Researcher: The target is a Spo0E-like sporulation regulatory protein from Bacillaceae, and the binder is an antibody Fv, numbered sequentially along each chain.

Target: MQFKWRGSIELSSIKDLQEKIEALRTKMYKTYENNPNDPQLLAISQSLDKLLNELERSMRNEKKPK

Starting design: VH: EVQLQQSGTVLARPGASVKMSCEASGYTLTDSVIHWVKQRPGQGLEWIGAINPQNGGTSYIQKFKGKAKLTAVTSTTSVYMELSSLTNEDSAVYYCTLTDYYLGENYWGQGTLVTVSA VL: EIVLTQSPVTLSVTPGDSVSLSCRASRDVYGLLHWFQQTSHESPRLLIKYGRLLDSGIPSRFSGSGSGTDFTLSINSVETEDFGMYFCQQDVGSHITFGGGTKLEIK

Co-folded model of the target and the binder:
């Protein structure tokens, strides 16, 4: 039987991470549209890569039996 | 533990230039951007521009193109802003602020007061 | 350019009161809306990021809500250190803009 408390915490963290990723993906697109050479683009892209890896690990860990 | 230390108060005359600094400590500047913000007394916050200290790339809002110049040395933790052709309208506190998009962390320097008077 | 309109301009309260501050954007900010506090003669401090996520070390009496163009900063039981200026900020795309601010002052 799943612990409701533990499952709720993991879902909330994943939702927060997904919202951050979507916001930064939008920021990257709109920043590029405005200025393809904008100094923020490299930093955003590198951060998105790290966040996507973190999301993958979080979703994999949520599905693992204990 | 991350700190942004800004250079001290500047008293300047109209028409002069000023160069101020922002030094980061306790942070590696590989995935970050330094923003500069102006605040006149009793007024809100106005974004000037940004610099990526890793490669020196910059962007500015139109109002500050030609007024402000942002620089960095590639391997340092310091960035600089130079304001040229100073007028009374340039009298303000100028902040540097660092954003880390991965951690979602944000840090501010203590501000540099610039006073321009005849 | 995205314009941020904050209301009210000034909010006078007694410590212990609960309050809400509004920030309205001229168009969708895609969750890229952040709240800053500036007390006394200090530099701004990040409170809320992405509309609702509390920054590290910020007391839980602060919270953020909203989406799209309408955002709210709430303070549950205002403390004496909370008086000062509150700014919303958007960073969609290349350029950052701030709202005009709400002054939280003691009644």
């Amino acid at each position: 039987m799943q612990f409701k408390w533990r499952g709720s915490i993991e879902l909330s963290s994943i939702k927060d991470l997904q919202e951050k990723i979507e916001a930064l993906r939008t920021k990257m697109y709109k920043t590029y549209e405005n200025n393809p050479n904008d100094p923020q683009l490299l930093a955003i892209s590198q951060s998105l890569d790290k966040l996507l890896n973190e999301l993958e690990r979080s979703m994999r860990n949520e599905k693992k039996p204990k | 533990e991350v700190q942004l230390q800004q250079s001290g108060t500047v008293l300047a005359r109209p028409g002069a230039s000023v160069k101020m600094s922002c030094e980061a400590s306790g942070y590696t500047l590989t995935d970050s951007v330094i923003h500069w913000v102006k605040q006149r007394p009793g007024q809100g916050l106005e974004w000037i521009g940004a610099i990526n200290p890793q490669n020196g790339g910059t962007s500015y809002i139109q109002k500050f193109k030609g007024k402000a110049k942002l620089t960095a040395v590639t391997s340092t933790t310091s960035v600089y802003m130079e304001l040229s052709s100073l007028t009374n309208e340039d009298s303000a506190v100028y902040y540097c602020t660092l954003t880390d998009y991965y951690l979602g962390e944000n840090y501010w320097g203590q501000g540099t007061l610039v006073t321009v008077s005849a | 350019e995205i314009v941020l309109t904050q209301s009210p301009v000034t909010l006078s309260v007694t410590p212990g009161d609960s309050v809400s501050l509004s920030c309205r954007a001229s168009r969708d900010v895609y969750g890229l809306l952040h709240w800053f506090q500036q007390t006394s003669h200090e530099s701004p401090r990040l409170l809320i990021k992405y509309g609702r996520l509390l920054d590290s070390g910020i007391p839980s009496r602060f919270s953020g809500s909203g989406s799209g163009t309408d955002f709210t900063l709430s303070i549950n039981s205002v403390e004496t250190e909370d008086f000062g200026m509150y700014f919303c900020q958007q960073d969609v795309g290349s350029h950052i803009t701030f709202g005009g601010g709400t002054k939280l002052e003691i009644k």

What is the site like?

Modeller: It is mostly helical, spanning D16 to N34 and Q40 to E54, with a loop containing P39 between them. Acidic D16 and E19 lie at one edge, and lysines 20, 27, 30 and 50 surround hydrophobic residues such as A23, L24, A43 and I44. Every structure and binding effect here is a model prediction, not an experimental finding.

Researcher: Take the start as the working design. How would it fare with light Y30->D?

Modeller: Likely on par. In CDR-L1, the tyrosine rests against target T26 and K30. Aspartate keeps the T26 contact and forms a salt bridge with K30, while light S94 stops packing on target N34. The charge pair may simply replace what the ring supplies.

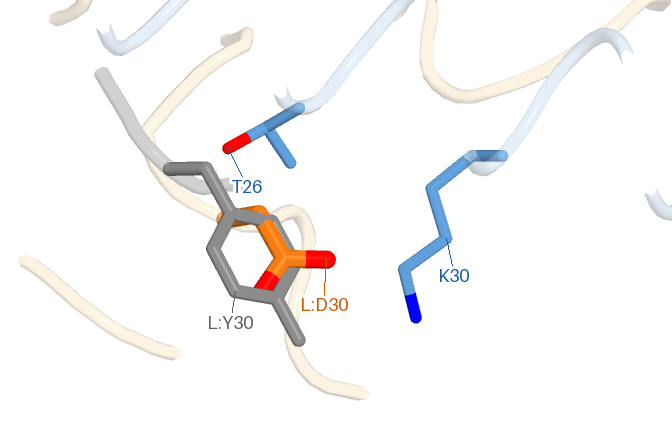
Light Y30->D beside target T26 and K30, with the old side chain gray, the new one orange and target residues blue. The close-ups each come from a single predicted structure, whose polar contacts are dashed; a bond that most other predictions lack is treated as absent in the text.

Researcher: Can heavy G57->D out-bind the working design?

Modeller: No, a tie is predicted. This CDR-H2 glycine only grazes target P39. Aspartate packs against it, but proline offers a carboxylate no charged partner, which may be why little changes.

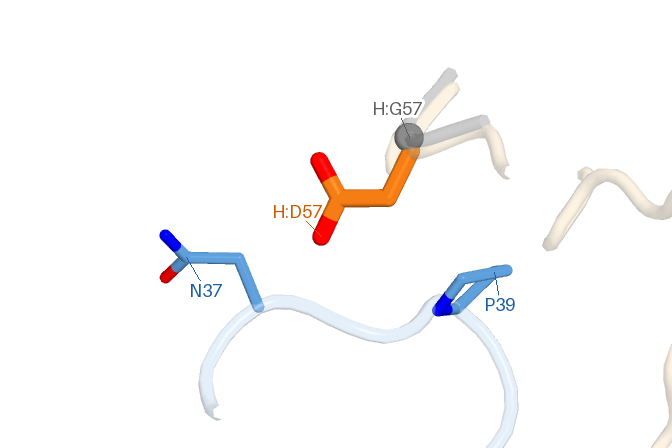
Heavy G57->D near target N37 and P39, with the old binder laid onto the new pose.

Researcher: Does light L32->R bind more tightly?

Modeller: No, far less tightly, by prediction. The CDR-L1 leucine lies against target A23 and K27. With arginine there is no reliable pose, so its contacts are unknown. A long, positive side chain plausibly fits badly between a small hydrophobic residue and a lysine.

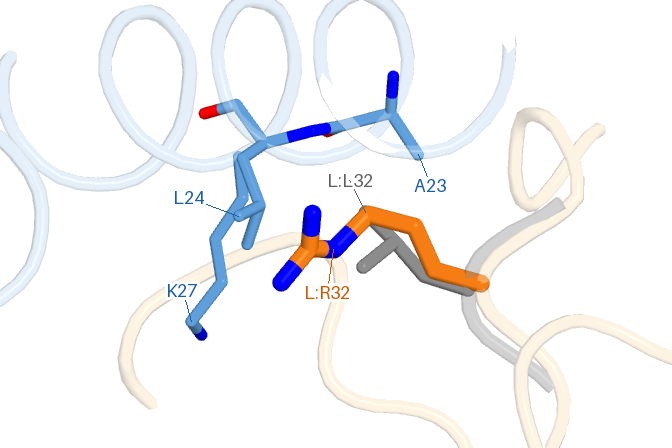
Light L32->R near target A23, L24 and K27, with the variant laid onto the earlier design's pose.

Researcher: How would the binder fare with light G31->K?

Modeller: Likely better, and this becomes the working design. The CDR-L1 glycine has no consistent target contact, and lysine just reaches target E19. The charges are complementary, but so faint a contact does not establish the cause.

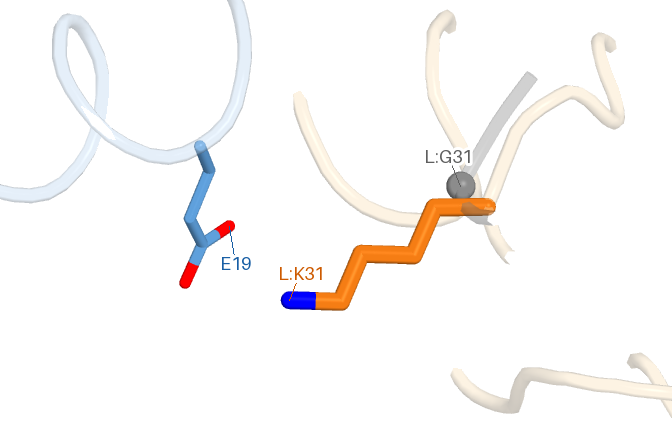
Light G31->K with target E19.

Researcher: Can heavy L103->D beat that design?

Modeller: No, it is expected to tie. Leucine and aspartate alike only brush target K20 from CDR-H3, and heavy D31 loses its packing on target K50. A nearby opposite charge does not guarantee a salt bridge.

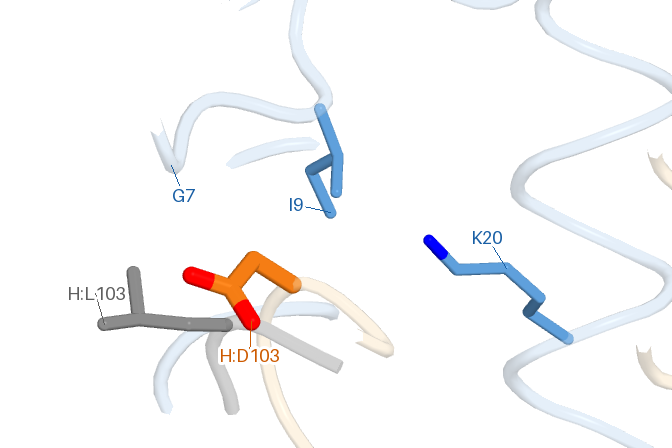
Heavy L103->D near target G7, I9 and K20.

Researcher: Does heavy L29->E tighten binding?

Modeller: No, predicted binding stays about the same. The CDR-H1 leucine has no lasting hold on the target, whereas glutamate forms a salt bridge with target K50. Heavy Q54 gains a hydrogen bond to target Q46, and heavy D31 trades packing on K50 for packing on target A43. The contacts are rearranged without a net benefit.

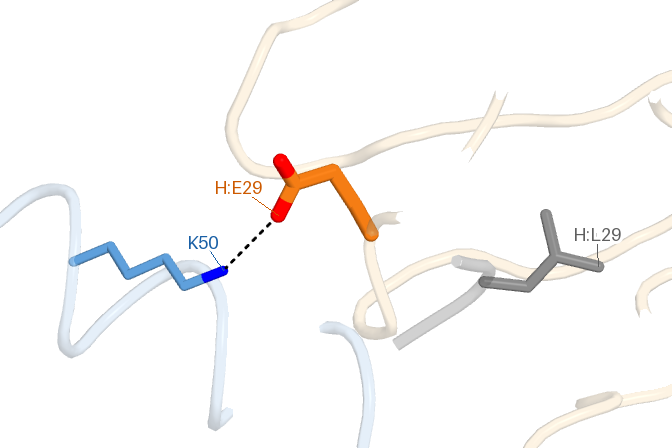
Heavy L29->E with target K50, the old binder laid onto the new pose.

Researcher: How would light D55->S compare?

Modeller: Likely better, so it joins light K31 in the working design. Neither side chain at this CDR-L2 position makes steady contact with the target. Elsewhere, heavy T30 gains a hydrogen bond to target K50. Removing a negative charge might act indirectly, but the local contacts do not explain the gain.

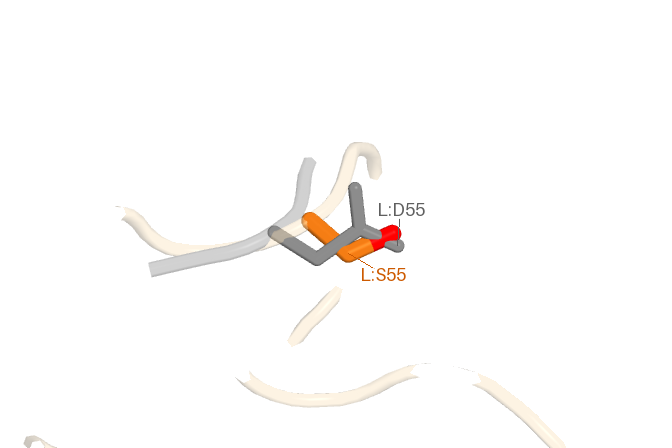
Light D55->S, with no target residue close enough to be drawn.

Researcher: Can light K31->M out-bind this working design?

Modeller: No, the prediction is a tie. In the current design, the lysine forms a salt bridge with target E19. Methionine has no stable target contact, and light Y50 loses its packing on target L24. The bridge therefore looks dispensable, and the earlier gain might owe more to replacing glycine than to adding charge. Lysine stays.

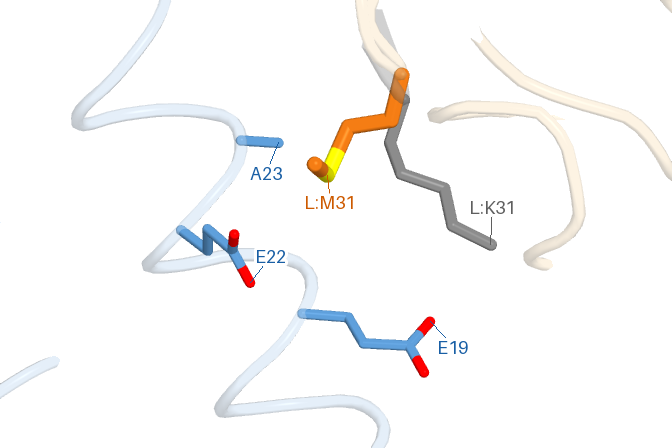
Light K31->M near target E19, E22 and A23.

Researcher: In this round, with light K31 and S55 present, does light Y30->D bind more tightly?

Modeller: No, about as tightly, according to the prediction. The ring's packing on target T26 and K30 gives way to a hydrogen bond with T26, without a K30 salt bridge this time. Light S94 gains contact with target T31 but loses its hydrogen bond to target D38, and light Y50 leaves target L24. Aspartate appears tolerated in both backgrounds.

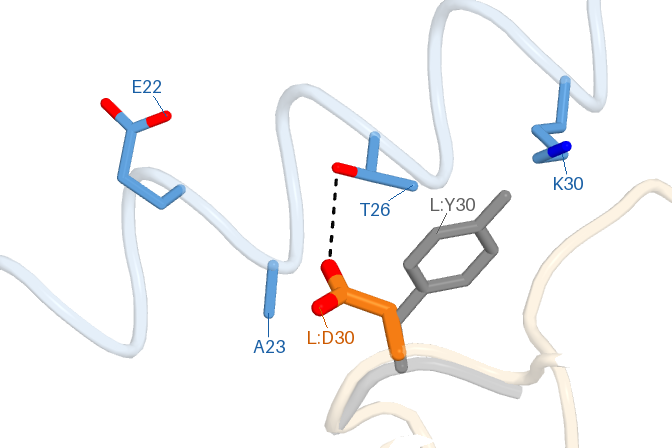
Light Y30->D near target E22, A23, T26 and K30.

Researcher: What would heavy G104->N do against the working design?

Modeller: It would likely fare worse. The CDR-H3 glycine scarcely meets target K20. Asparagine packs against it, and light D91 gains a salt bridge with target K27. However, heavy T30 loses its contacts with target Q46 and K50, and heavy D31 its hydrogen bond to target S47. The added side chain may shift the loop or the whole binder.

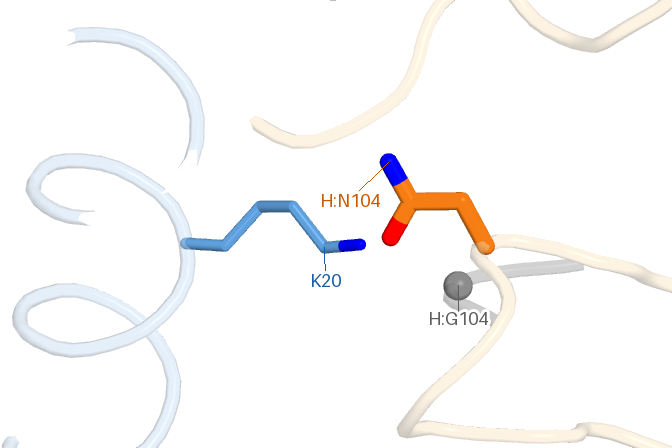
Heavy G104->N with target K20.

Researcher: Can heavy N52->M out-bind the working design?

Modeller: No, it is predicted to fall short. The CDR-H2 asparagine packs on target P39 and hydrogen-bonds to its backbone. Methionine touches P39 and target L42 but cannot make that bond, and the same heavy T30 and D31 contacts disappear. A short polar anchor seems to suit this loop better than extra hydrophobic surface.

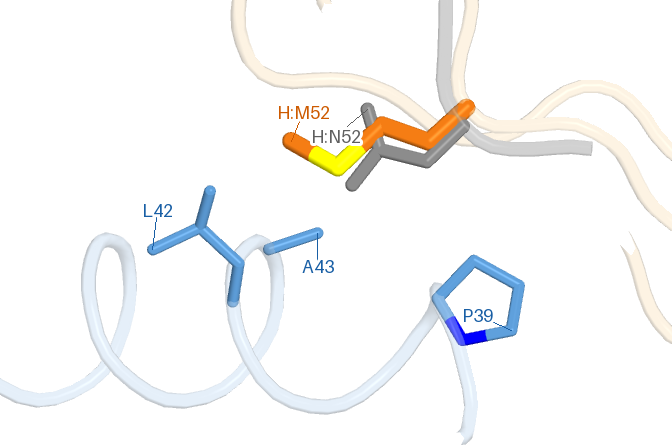
Heavy N52->M near target P39, L42 and A43.

Researcher: Does light D91->N give tighter binding?

Modeller: No, it is modelled as just as tight. Both CDR-L3 residues pack on target K27 and hydrogen-bond to it through the backbone, though light Y50 slips off target L24 in the variant. The negative charge seems unnecessary, as fits a bond made by the main chain.

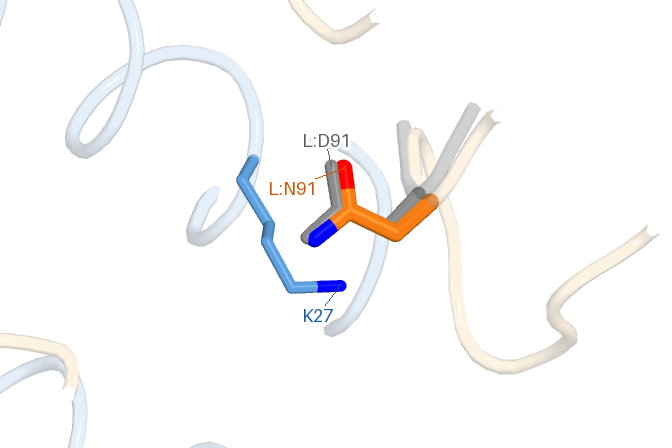
Light D91->N with target K27.

Researcher: How would the binder do with heavy Y101->M?

Modeller: Likely worse. This CDR-H3 tyrosine packs against target K27, A43 and I44 and hydrogen-bonds to target Q40. Methionine keeps A43 and I44 and reaches target L24, but gives up K27 and Q40. Light D91 gains a salt bridge with K27, while heavy T30 loses target Q46 and K50 and heavy D31 loses target S47. The pocket probably prefers a broad ring with a polar tip, though this mutation cannot separate the two features.

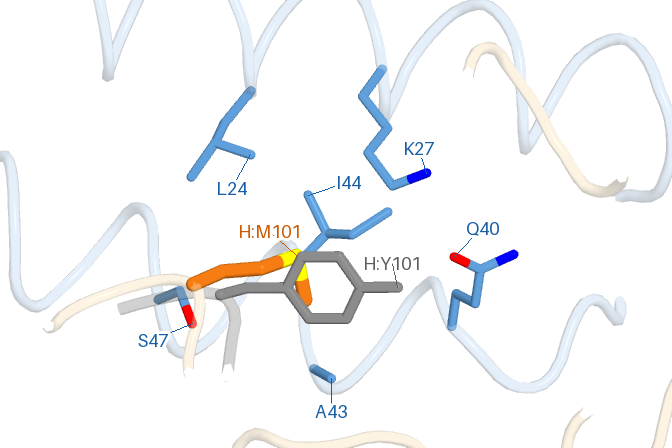
Heavy Y101->M among target L24, K27, Q40, A43, I44 and S47.

Researcher: Can heavy Y102->F improve on the working design?

Modeller: No, the two are predicted to tie. Phenylalanine preserves this CDR-H3 residue's packing on target S47, K50 and L51 and its backbone hydrogen bonds to target K20 and S47. Only the hydroxyl's bond to target E54 goes, so that bond seems to contribute little.

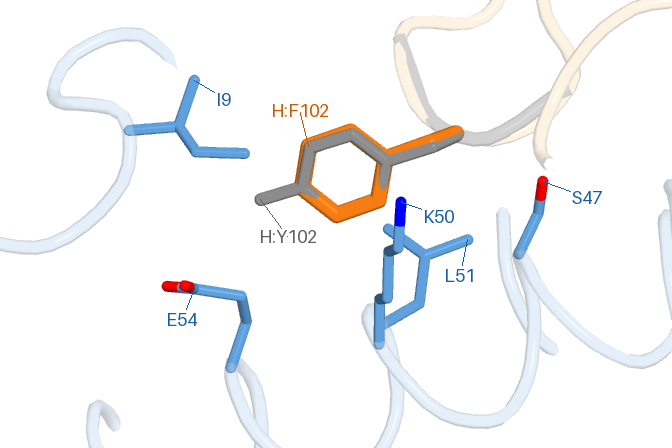
Heavy Y102->F near target S47, K50, L51 and E54.

Researcher: Does heavy Q54->L bind more tightly?

Modeller: No, expected binding is much the same. The CDR-H2 glutamine hydrogen-bonds to target Q46, whereas leucine only skims target L42. Heavy T30 also loses target Q46 and K50. That suggests losing the T30 contacts is not enough to explain the rounds predicted to weaken binding.

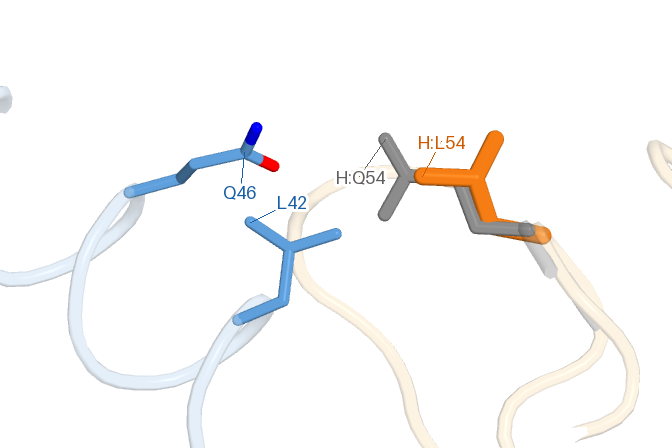
Heavy Q54->L near target L42 and Q46.

Researcher: How would heavy S59->R fare?

Modeller: Likely on par with the working design. The CDR-H2 serine touches target P39, and arginine extends that contact to target N35. It forms no salt bridge with nearby target D38, and the extra reach seems to add little.

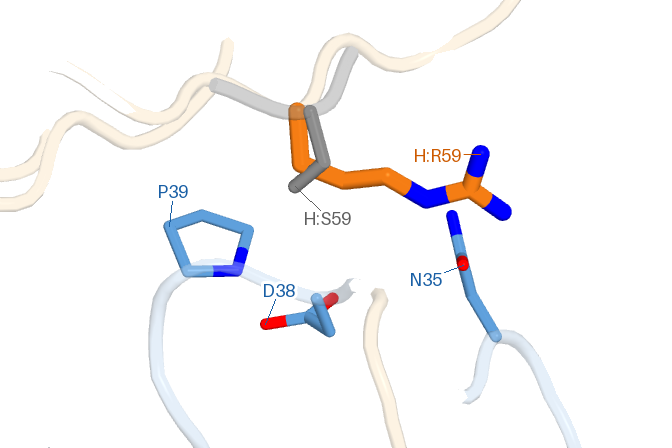
Heavy S59->R near target N35, D38 and P39.

Researcher: Can light V92->Q out-bind the working design?

Modeller: No, it ties in the prediction. The CDR-L3 valine packs against target K30, while glutamine hardly reaches it, and light Y50 loses target L24. Close packing at this position appears optional.

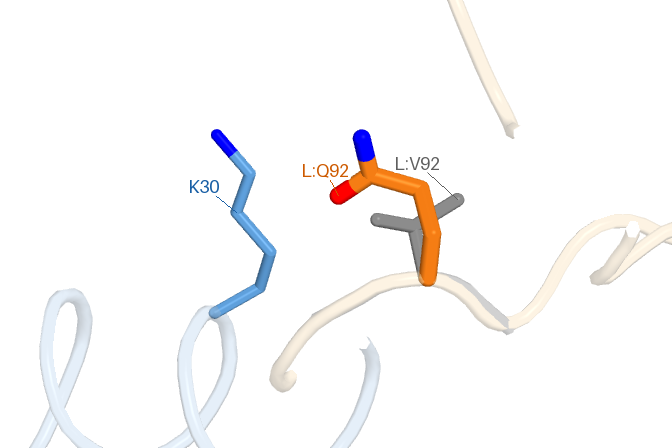
Light V92->Q with target K30.

Researcher: Which design comes out best overall?

Modeller: The one carrying light G31->K and light D55->S. It is predicted to bind far better than the start, with a confidently modelled interface.

Final design: VH: EVQLQQSGTVLARPGASVKMSCEASGYTLTDSVIHWVKQRPGQGLEWIGAINPQNGGTSYIQKFKGKAKLTAVTSTTSVYMELSSLTNEDSAVYYCTLTDYYLGENYWGQGTLVTVSA VL: EIVLTQSPVTLSVTPGDSVSLSCRASRDVYKLLHWFQQTSHESPRLLIKYGRLLSSGIPSRFSGSGSGTDFTLSINSVETEDFGMYFCQQDVGSHITFGGGTKLEIK

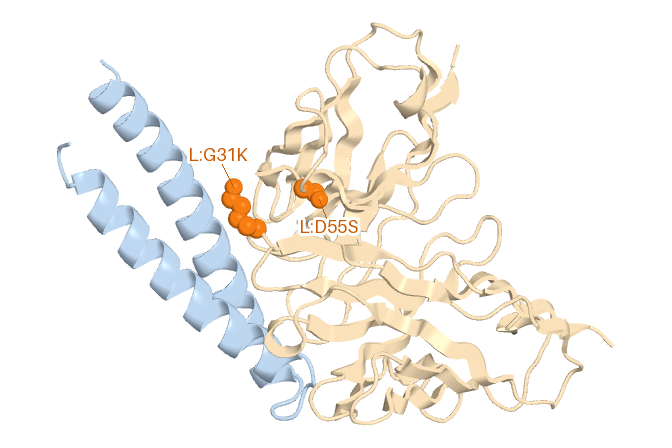
The whole final complex, with the target pale blue, the binder pale orange and the side chains that differ from the start as orange spheres.

Researcher: So what does this target want from a binder?

Modeller: The predictions favor tyrosine at heavy 101, against target K27, A43 and I44 and bonded to Q40. They favor asparagine at heavy 52 for the target P39 backbone, leucine at light 32 against target A23 and K27, and glycine at heavy 104 beside target K20. At heavy 102, either tyrosine or phenylalanine serves on target S47, K50 and L51. Light R52 pairs with target D16 and E19, and the CDR-L3 backbone holds target K27 and T31, though no round removes those contacts.

The predicted gains come from outside that core: lysine in place of glycine at light 31, where methionine does about as well, and serine in place of aspartate at light 55. Adding acids near the target's lysines brings no predicted benefit. Above all, the predictions argue against arginine at light 32, and also against crowding heavy 104 or trading the anchors at heavy 52 and 101 for methionine.